The target was hydrogenase maturation factor HypA from Thermomicrobium roseum.

Target sequence: MHELSVALSLIDALTESLGTHPDVRIEVIHLKIGPLSGVIEPALRSAFEIAAVGTIAEGAILAIQVPPIVLRCEECGQETNLSGADVMDNRDGLGSWISWLPPACPACGAAALTVVGGRELELVAAEVRRG

Starting minibinder sequence: PKRFYVFLGPNRLGLRLRLRYVLIYDDDVDDAQVAAARRRAAALADNPDNRGKWFEMEYDPETDEIVKIEEIDELQ

Backbone model:
């Protein structure tokens, strides 16, 4: 998903949720964006700033929470978190998520890891001043 | 007393954009008061029976807590 499309979707979702209330201003938007979501945070912030002009979201702060990549071993069920420091640059257009994936479960050694977290793109909440 | 209004949005908004809550407040609140209301809004959002509902919450400056939570029909 392109960052401008995400920004427009956020604004549309919030506008629908708030209805047409003429004196509201969104102050903070809480997002959860995983490293594997395909969304580049600085690009989203720039796209949002532009998309929000003239809307109830103009000037709102994006408060972004970055959850870990979660791998589950299909043999033993153990889940392993990978931090952002463990992740190759997956936006260079050459890599796939699978090329940097650890080959084996750190707990049991089985080559059975699957990705079960890290793809989140969630609008968690909005904080809105009325005035 | 200071008042907060919470809308506990629908389960889905098209993509994976799921809105847990919208917290609404007037000009007279500060960051600490918003933080207290945020904790209570998150707790309300954890109860699936509250989806799609509006709540009014009253903040007590003596205890620095939200002390009254009532379902309302719509934002005033």
């Amino acid at each position: 998903m392109h960052e401008l499309s995400v920004a427009l979707s956020l604004i549309d979702a919030l506008t629908e949720s708030l209805g047409t209330h003429p004196d509201v201003r969104i102050e903070v938007i809480h997002l959860k964006i995983g490293p594997l979501s395909g969304v580049i945070e600085p690009a989203l912030r720039s796209a949002f700033e532009i998309a929000a002009v003239g809307t109830i979201a103009e000037g709102a702060i994006l408060a972004i929470q970055v959850p870990p990549i979660v791998l589950r071993c299909e043999e033993c069920g153990q889940e392993t978190n990978l931090s952002g420091a463990d992740v190759m640059d997956n936006r260079d257009g050459l890599g796939s998520w699978i090329s940097w994936l650890p080959p084996a479960c750190p707990a049991c050694g089985a080559a059975a890891l699957t990705v079960v977290g890290g793809r989140e793109l969630e609008l968690v909440a909005a904080e809105v001043r009325r005035g | 007393p200071k008042r907060f209004y919470v809308f506990l949005g629908p389960n889905r908004l098209g993509l994976r954009l799921r809105l847990r809550y919208v917290l609404i407040y007037d000009d007279d609140v500060d960051d600490a008061q918003v933080a207290a209301a945020r904790r209570r809004a998150a707790a309300l959002a954890d109860n699936p029976d509250n989806r799609g509902k509006w709540f009014e919450m009253e903040y007590d400056p003596e205890t620095d807590e939200i002390v009254k939570i009532e379902e309302i029909d719509e934002l005033q």

All structures and binding effects described here were predicted by computation, and none was measured.

## Mutant L19P

The binder's Leu19, in a loop, lay against the target's Leu123 and Ala125 and shared a backbone hydrogen bond with Leu123. L19P was predicted to improve binding and was carried forward. Pro19 gave up the hydrogen bond and the Ala125 contact, but kept Leu123 and reached the target's helical Leu14. Its ring probably suited this nonpolar patch while stiffening the loop.

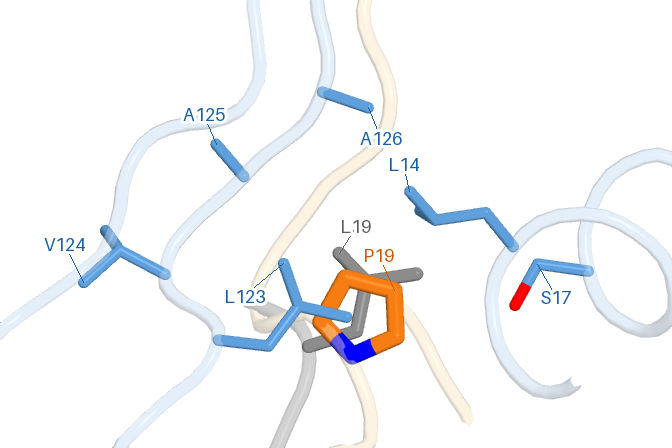
L19P, with the old side chain in gray, the new one in orange, and target residues including Leu14, Leu123 and Ala125 in blue. In every panel, a dashed line is a polar contact in that particular model; the discussion ignores those that don't recur across predictions.

## Mutant I24V/V29E

Ile24, in the binder's second strand, rested on the target's Leu18 and Val128, while loop residue Val29 grazed the target's Arg129. With both replaced, the mutant ranked worse than the best design so far. Val24 retained only Val128, and Glu29 made no lasting contact. Valine may have been too short to span the target's helix and strand, although neither replacement was tested alone.

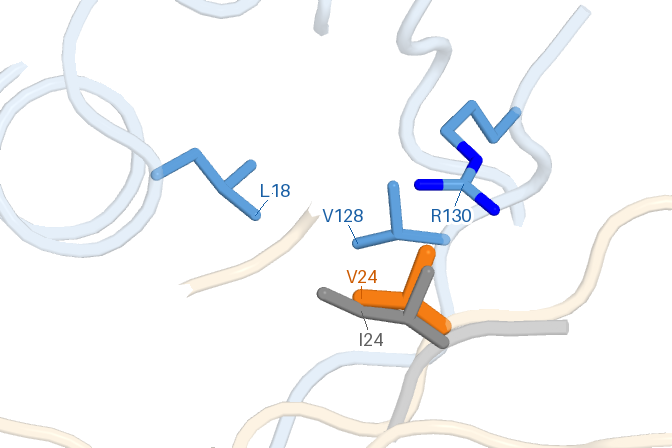
I24V beside the target's Leu18, Val128 and Arg130.

## Mutant F7Y/V22A

The binder's strand residues Phe7 and Val22 both brushed the target's Ser17, and Val22 also lightly touched Leu18, Ala126 and Val128. F7Y/V22A was a poorer predicted binder. Tyr7 had no stable partner, and Ala22 kept only faint contact with Leu18 and Ala126. Looser packing may have outweighed gains elsewhere, including a salt bridge from the binder's Arg18 to the target's Glu16.

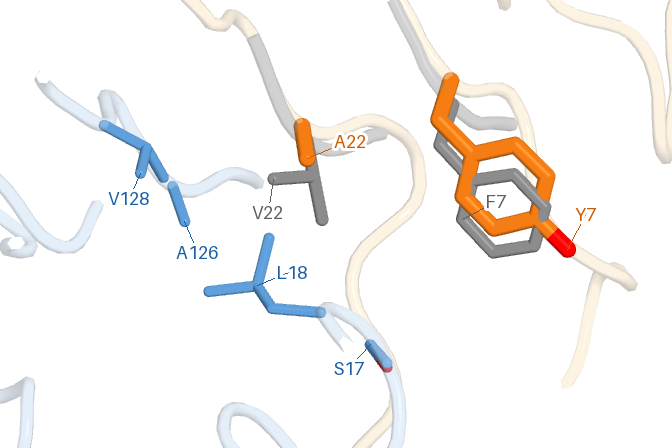
F7Y and V22A with the target's Ser17, Leu18, Ala126 and Val128.

## Mutant R18P

R18P replaced a binder loop residue that only skimmed the target's Leu123. The mutant was predicted to bind more weakly. Pro18 kept that marginal contact, but the binder's Leu17 lost the target's Leu10 and Leu123. A proline directly before Pro19 may have forced the loop into a less suitable shape.

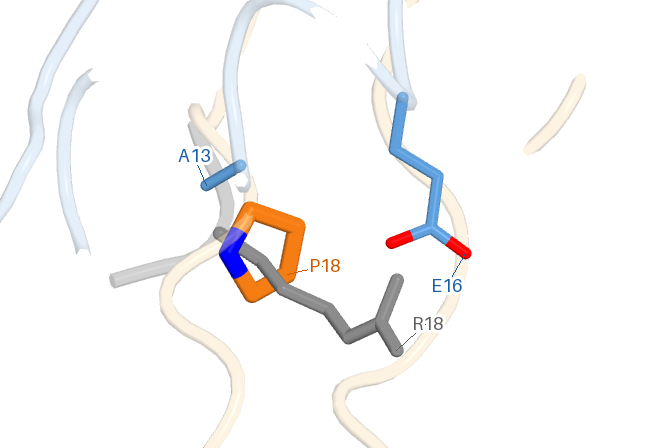
R18P near the target's Ala13 and Glu16.

## Mutant V22A/D28V

V22A again shortened the binder's lightly engaged Val22, now alongside replacement of loop residue Asp28, which grazed the target's Arg129. This mutant ranked far worse. Val28 made no lasting contact, and the binder's Asp26 and Asp27 lost backbone hydrogen bonds to Arg129. The end of the strand may have been disturbed, but the loss could not be assigned to either replacement.

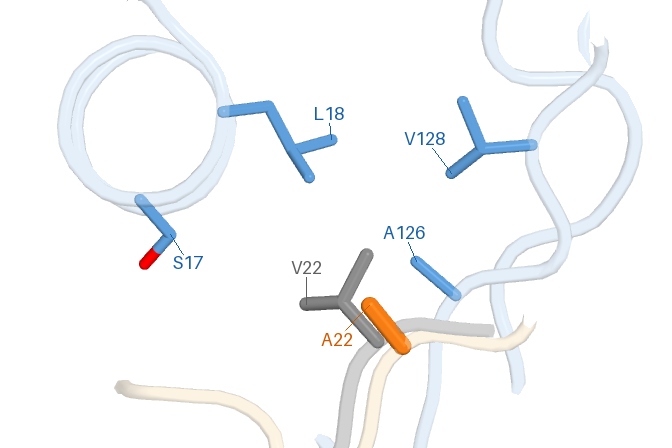
V22A with the target's Ser17, Leu18, Ala126 and Val128.

## Mutant L23G

The binder's Leu23 paired its strand backbone with the target's Ala126 and Val128 and leaned on Glu127. By the model, L23G was far less likely to bind. The backbone pairing survived, but the Glu127 contact vanished, as did packing between the binder's Tyr25 and the target's Glu27. Glycine offers no side chain for packing, and its flexibility probably destabilized the strand.

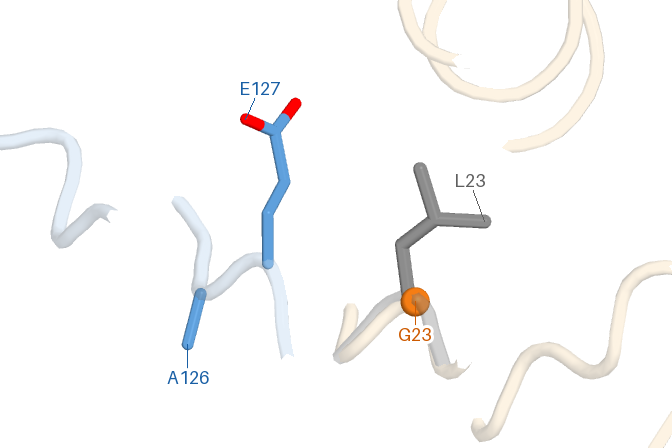
L23G opposite the target's Ala126 and Glu127.

## Mutant D26S/V29K

The binder's Asp26, ending the second strand, formed a salt bridge with the target's Arg130 and a backbone hydrogen bond to Arg129, which the binder's Val29 brushed. D26S with V29K was predicted to impair binding. Ser26 kept the hydrogen bond but lost the bridge, and Lys29 sat marginally against Arg129. A more positive binder surface probably suited these arginines less well.

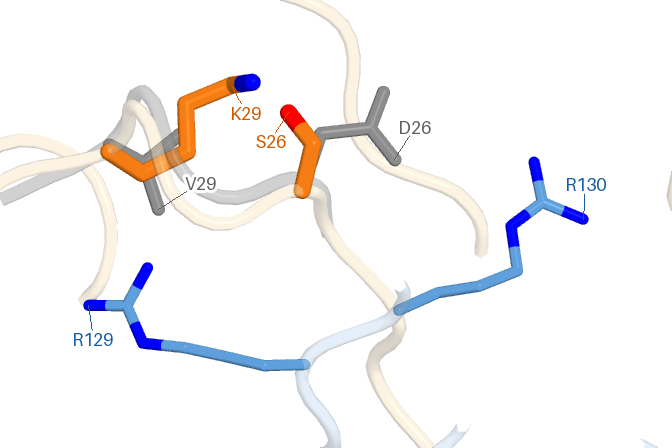
D26S and V29K beside the target's Arg129 and Arg130.

## Mutant V34Y/R38N

In the binder's helix, Val34 touched the target's Glu127, while Arg38 formed a salt bridge with it and lay against the target's His30. Replacing both gave a far poorer predicted binder. Tyr34 hydrogen-bonded to His30 and Glu127, but Asn38 was disengaged. The new bonds may not have made up for the lost charge pair, or the bulky tyrosine may itself have been costly.

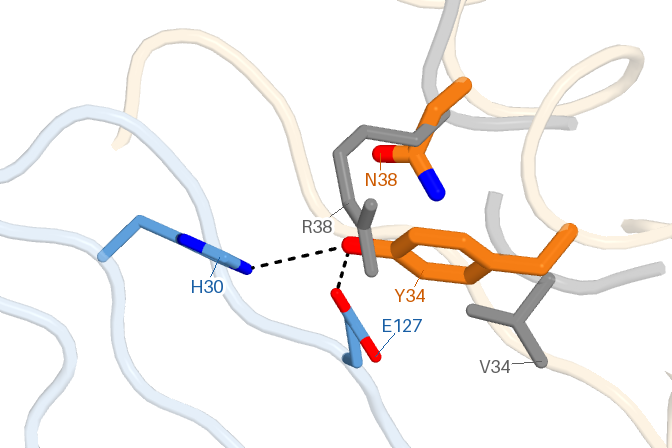
V34Y and R38N with the target's His30 and Glu127.

## Mutant L8V/I69V

Neither Leu8, in the binder's first strand, nor loop residue Ile69 had a lasting target contact. With valine at both, the mutant was predicted to bind more tightly and became the best design so far, retaining L19P. Neither valine engaged the target, but the binder's Arg16 gained a salt bridge to the target's Glu16, while its Arg38 left His30. An indirect adjustment of the fold was plausible, with no way to separate the two replacements.

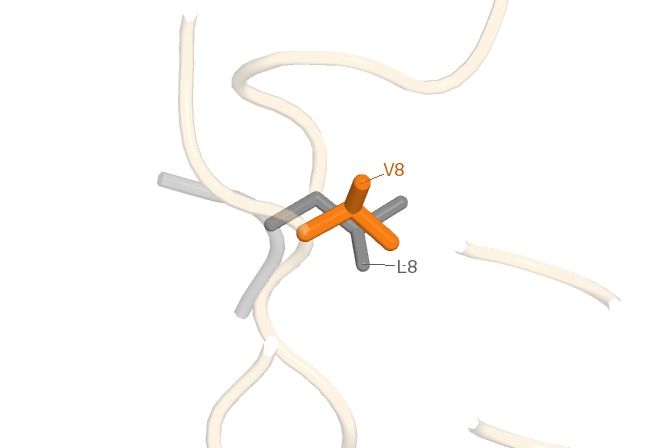
L8V, with no target residue near enough to be drawn.

## Mutant F7Y/R20N

The binder's Phe7 now had no stable target partner, whereas loop residue Arg20 touched the target's Val124 and paired with its backbone. F7Y/R20N ranked worse than the best design so far. Asn20 preserved both interactions, and Tyr7 grazed the target's Ser17, so the contacts did not explain the decline.

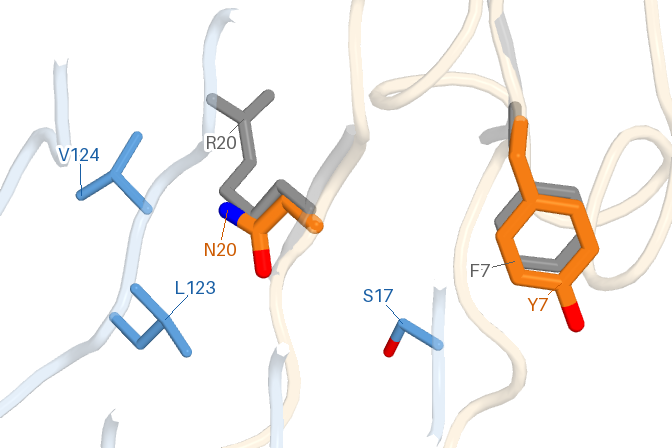
F7Y and R20N with the target's Ser17, Leu123 and Val124.

## Mutant G9P/V29A

Two binder loop residues were replaced: Gly9, which had no lasting target contact, and Val29, at the fringe of the target's Arg129. The model judged this mutant less likely to bind. Pro9 brushed the target's Ser17, and Ala29 stayed near Arg129. Hydrogen bonds from the binder's Tyr21 and Tyr25 to the target's Val124 and Glu27, respectively, were lost, suggesting a shift of the paired strand.

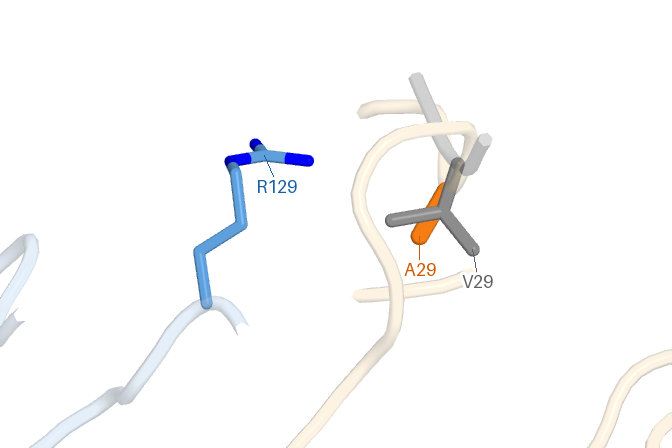
V29A beside the target's Arg129.

## Mutant G9P/D31P

G9P recurred with D31P in the binder's helix, where Asp31, like Gly9, had no persistent target contact. Predicted binding was essentially unchanged. Pro9 again brushed the target's Ser17, and Pro31 stayed free. Proline was thus tolerated at position 9 in this pairing, which hinted that V29A had contributed to the preceding decline.

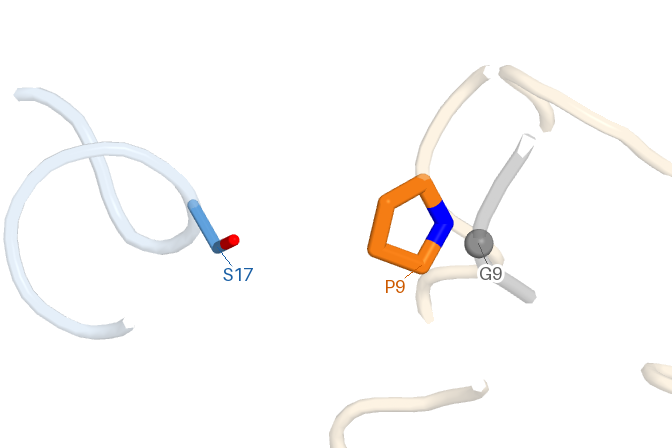
G9P near the target's Ser17.

## Mutant V29L/R38E

The binder's Val29 skimmed the target's Arg129, and its Arg38 formed the salt bridge to the target's Glu127. V29L/R38E was predicted to bind far more weakly. Leu29 lost contact, and Glu38 placed a negative charge close to Glu127. Repulsion in place of attraction was a likely cause. Both mutants lacking Arg38 ranked far worse, although each carried another replacement.

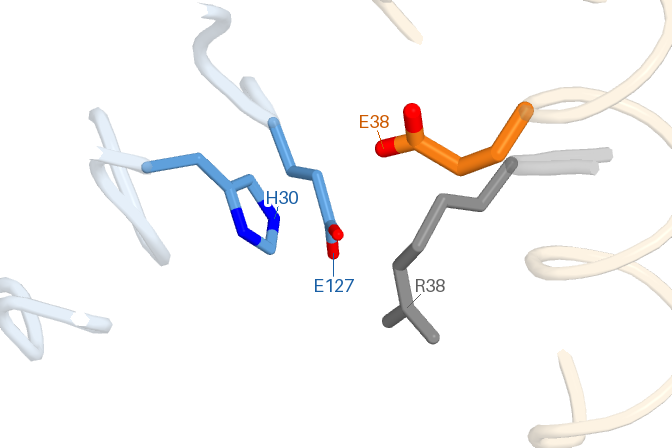
R38E with the target's His30 and Glu127.

## Mutant D49A

D49A removed a charge from a binder loop position with no steady partner on the target. The mutant ranked about the same. Ala49 was equally unengaged, and the bridge from the binder's Arg16 to the target's Glu16 disappeared, suggesting that this bridge was dispensable.

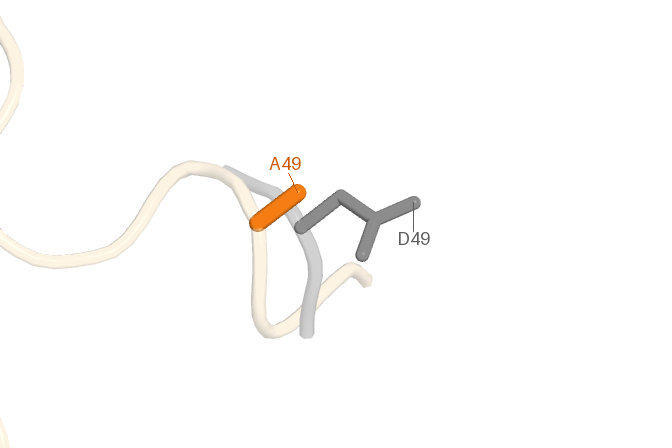
D49A, with no target residue within drawing range.

## Mutant R18K/Y21F

The binder's Arg18 grazed the target's Leu123, while its Tyr21 rested on the target's Ala125 and paired with the backbone of Val124 and Ala126. R18K/Y21F was neither a better nor a poorer predicted binder. Both new residues kept these contacts, so the tyrosine hydroxyl appeared to add little.

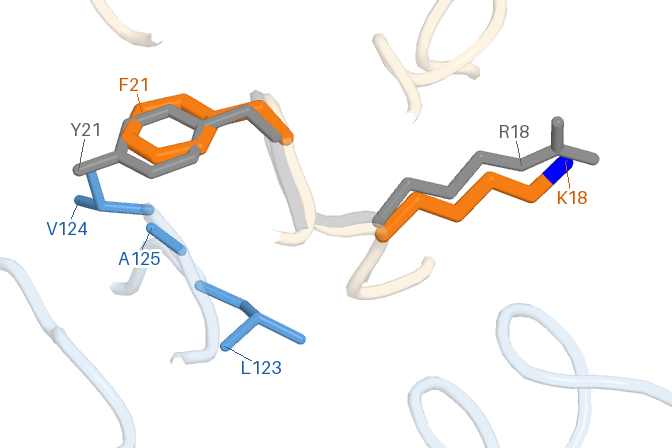
R18K and Y21F along the target's Leu123, Val124 and Ala125.

## Mutant Y5Q/D27P

Tyr5, in the binder's first strand, lightly touched the target's Arg130. The binder's loop residue Asp27 paired with the Arg130 backbone and held Arg129 through packing, a backbone hydrogen bond and a salt bridge. Replacing both left predicted binding about level. Pro27 lost the polar interactions but lay against both arginines, and Gln5 hydrogen-bonded to Arg130, so gains may have offset losses.

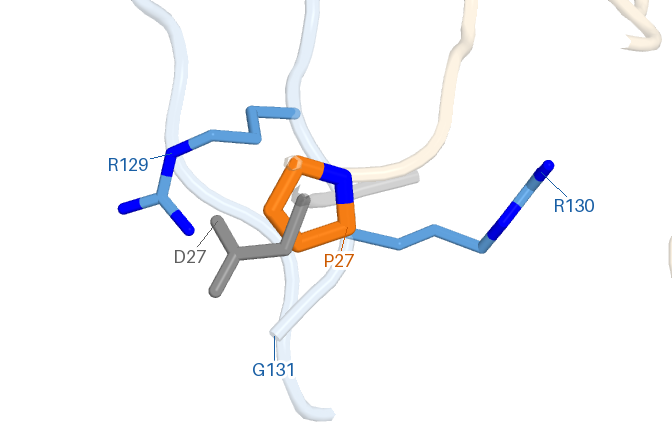
D27P beside the target's Arg129, Arg130 and Gly131.

## What HypA favored in a binder

The best design overall carried L8V, L19P and I69V. It ranked far better than the starting design, and its interface was predicted with confidence.

Final sequence: PKRFYVFVGPNRLGLRLRPRYVLIYDDDVDDAQVAAARRRAAALADNPDNRGKWFEMEYDPETDEIVKVEEIDELQ

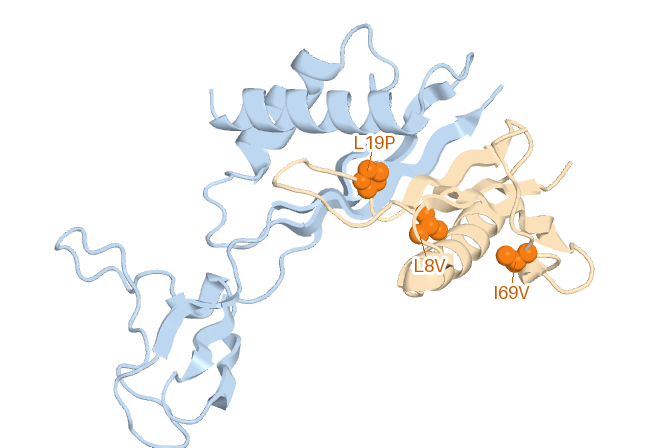
The final complex, with the target in pale blue, the binder in pale orange, and side chains that differ from the start as orange spheres.

The predictions favored a binder whose residues 20 to 27 paired, backbone to backbone, with the target's strand from Val124 to Arg130. Side chains appeared to matter too: leucine at 23 against the target's Glu127, a nonpolar residue at 24 long enough to reach Leu18, and either tyrosine or phenylalanine at 21 over Ala125. The binder's Tyr25 made broad contact but was never varied. Proline was favored at 19, against the target's Leu14 and Leu123, as was the valine pair at 8 and 69, outside the interface.

The preferred charges complemented the target, with the binder's Arg38 facing Glu127 and its Asp26 facing Arg130. The predictions argued directly against glycine at 23 and a second proline at 18. On the less certain evidence of paired replacements, they also disfavored losing either charge pair, shortening Val22 or Ile24, placing tyrosine at 7, and replacing Val29.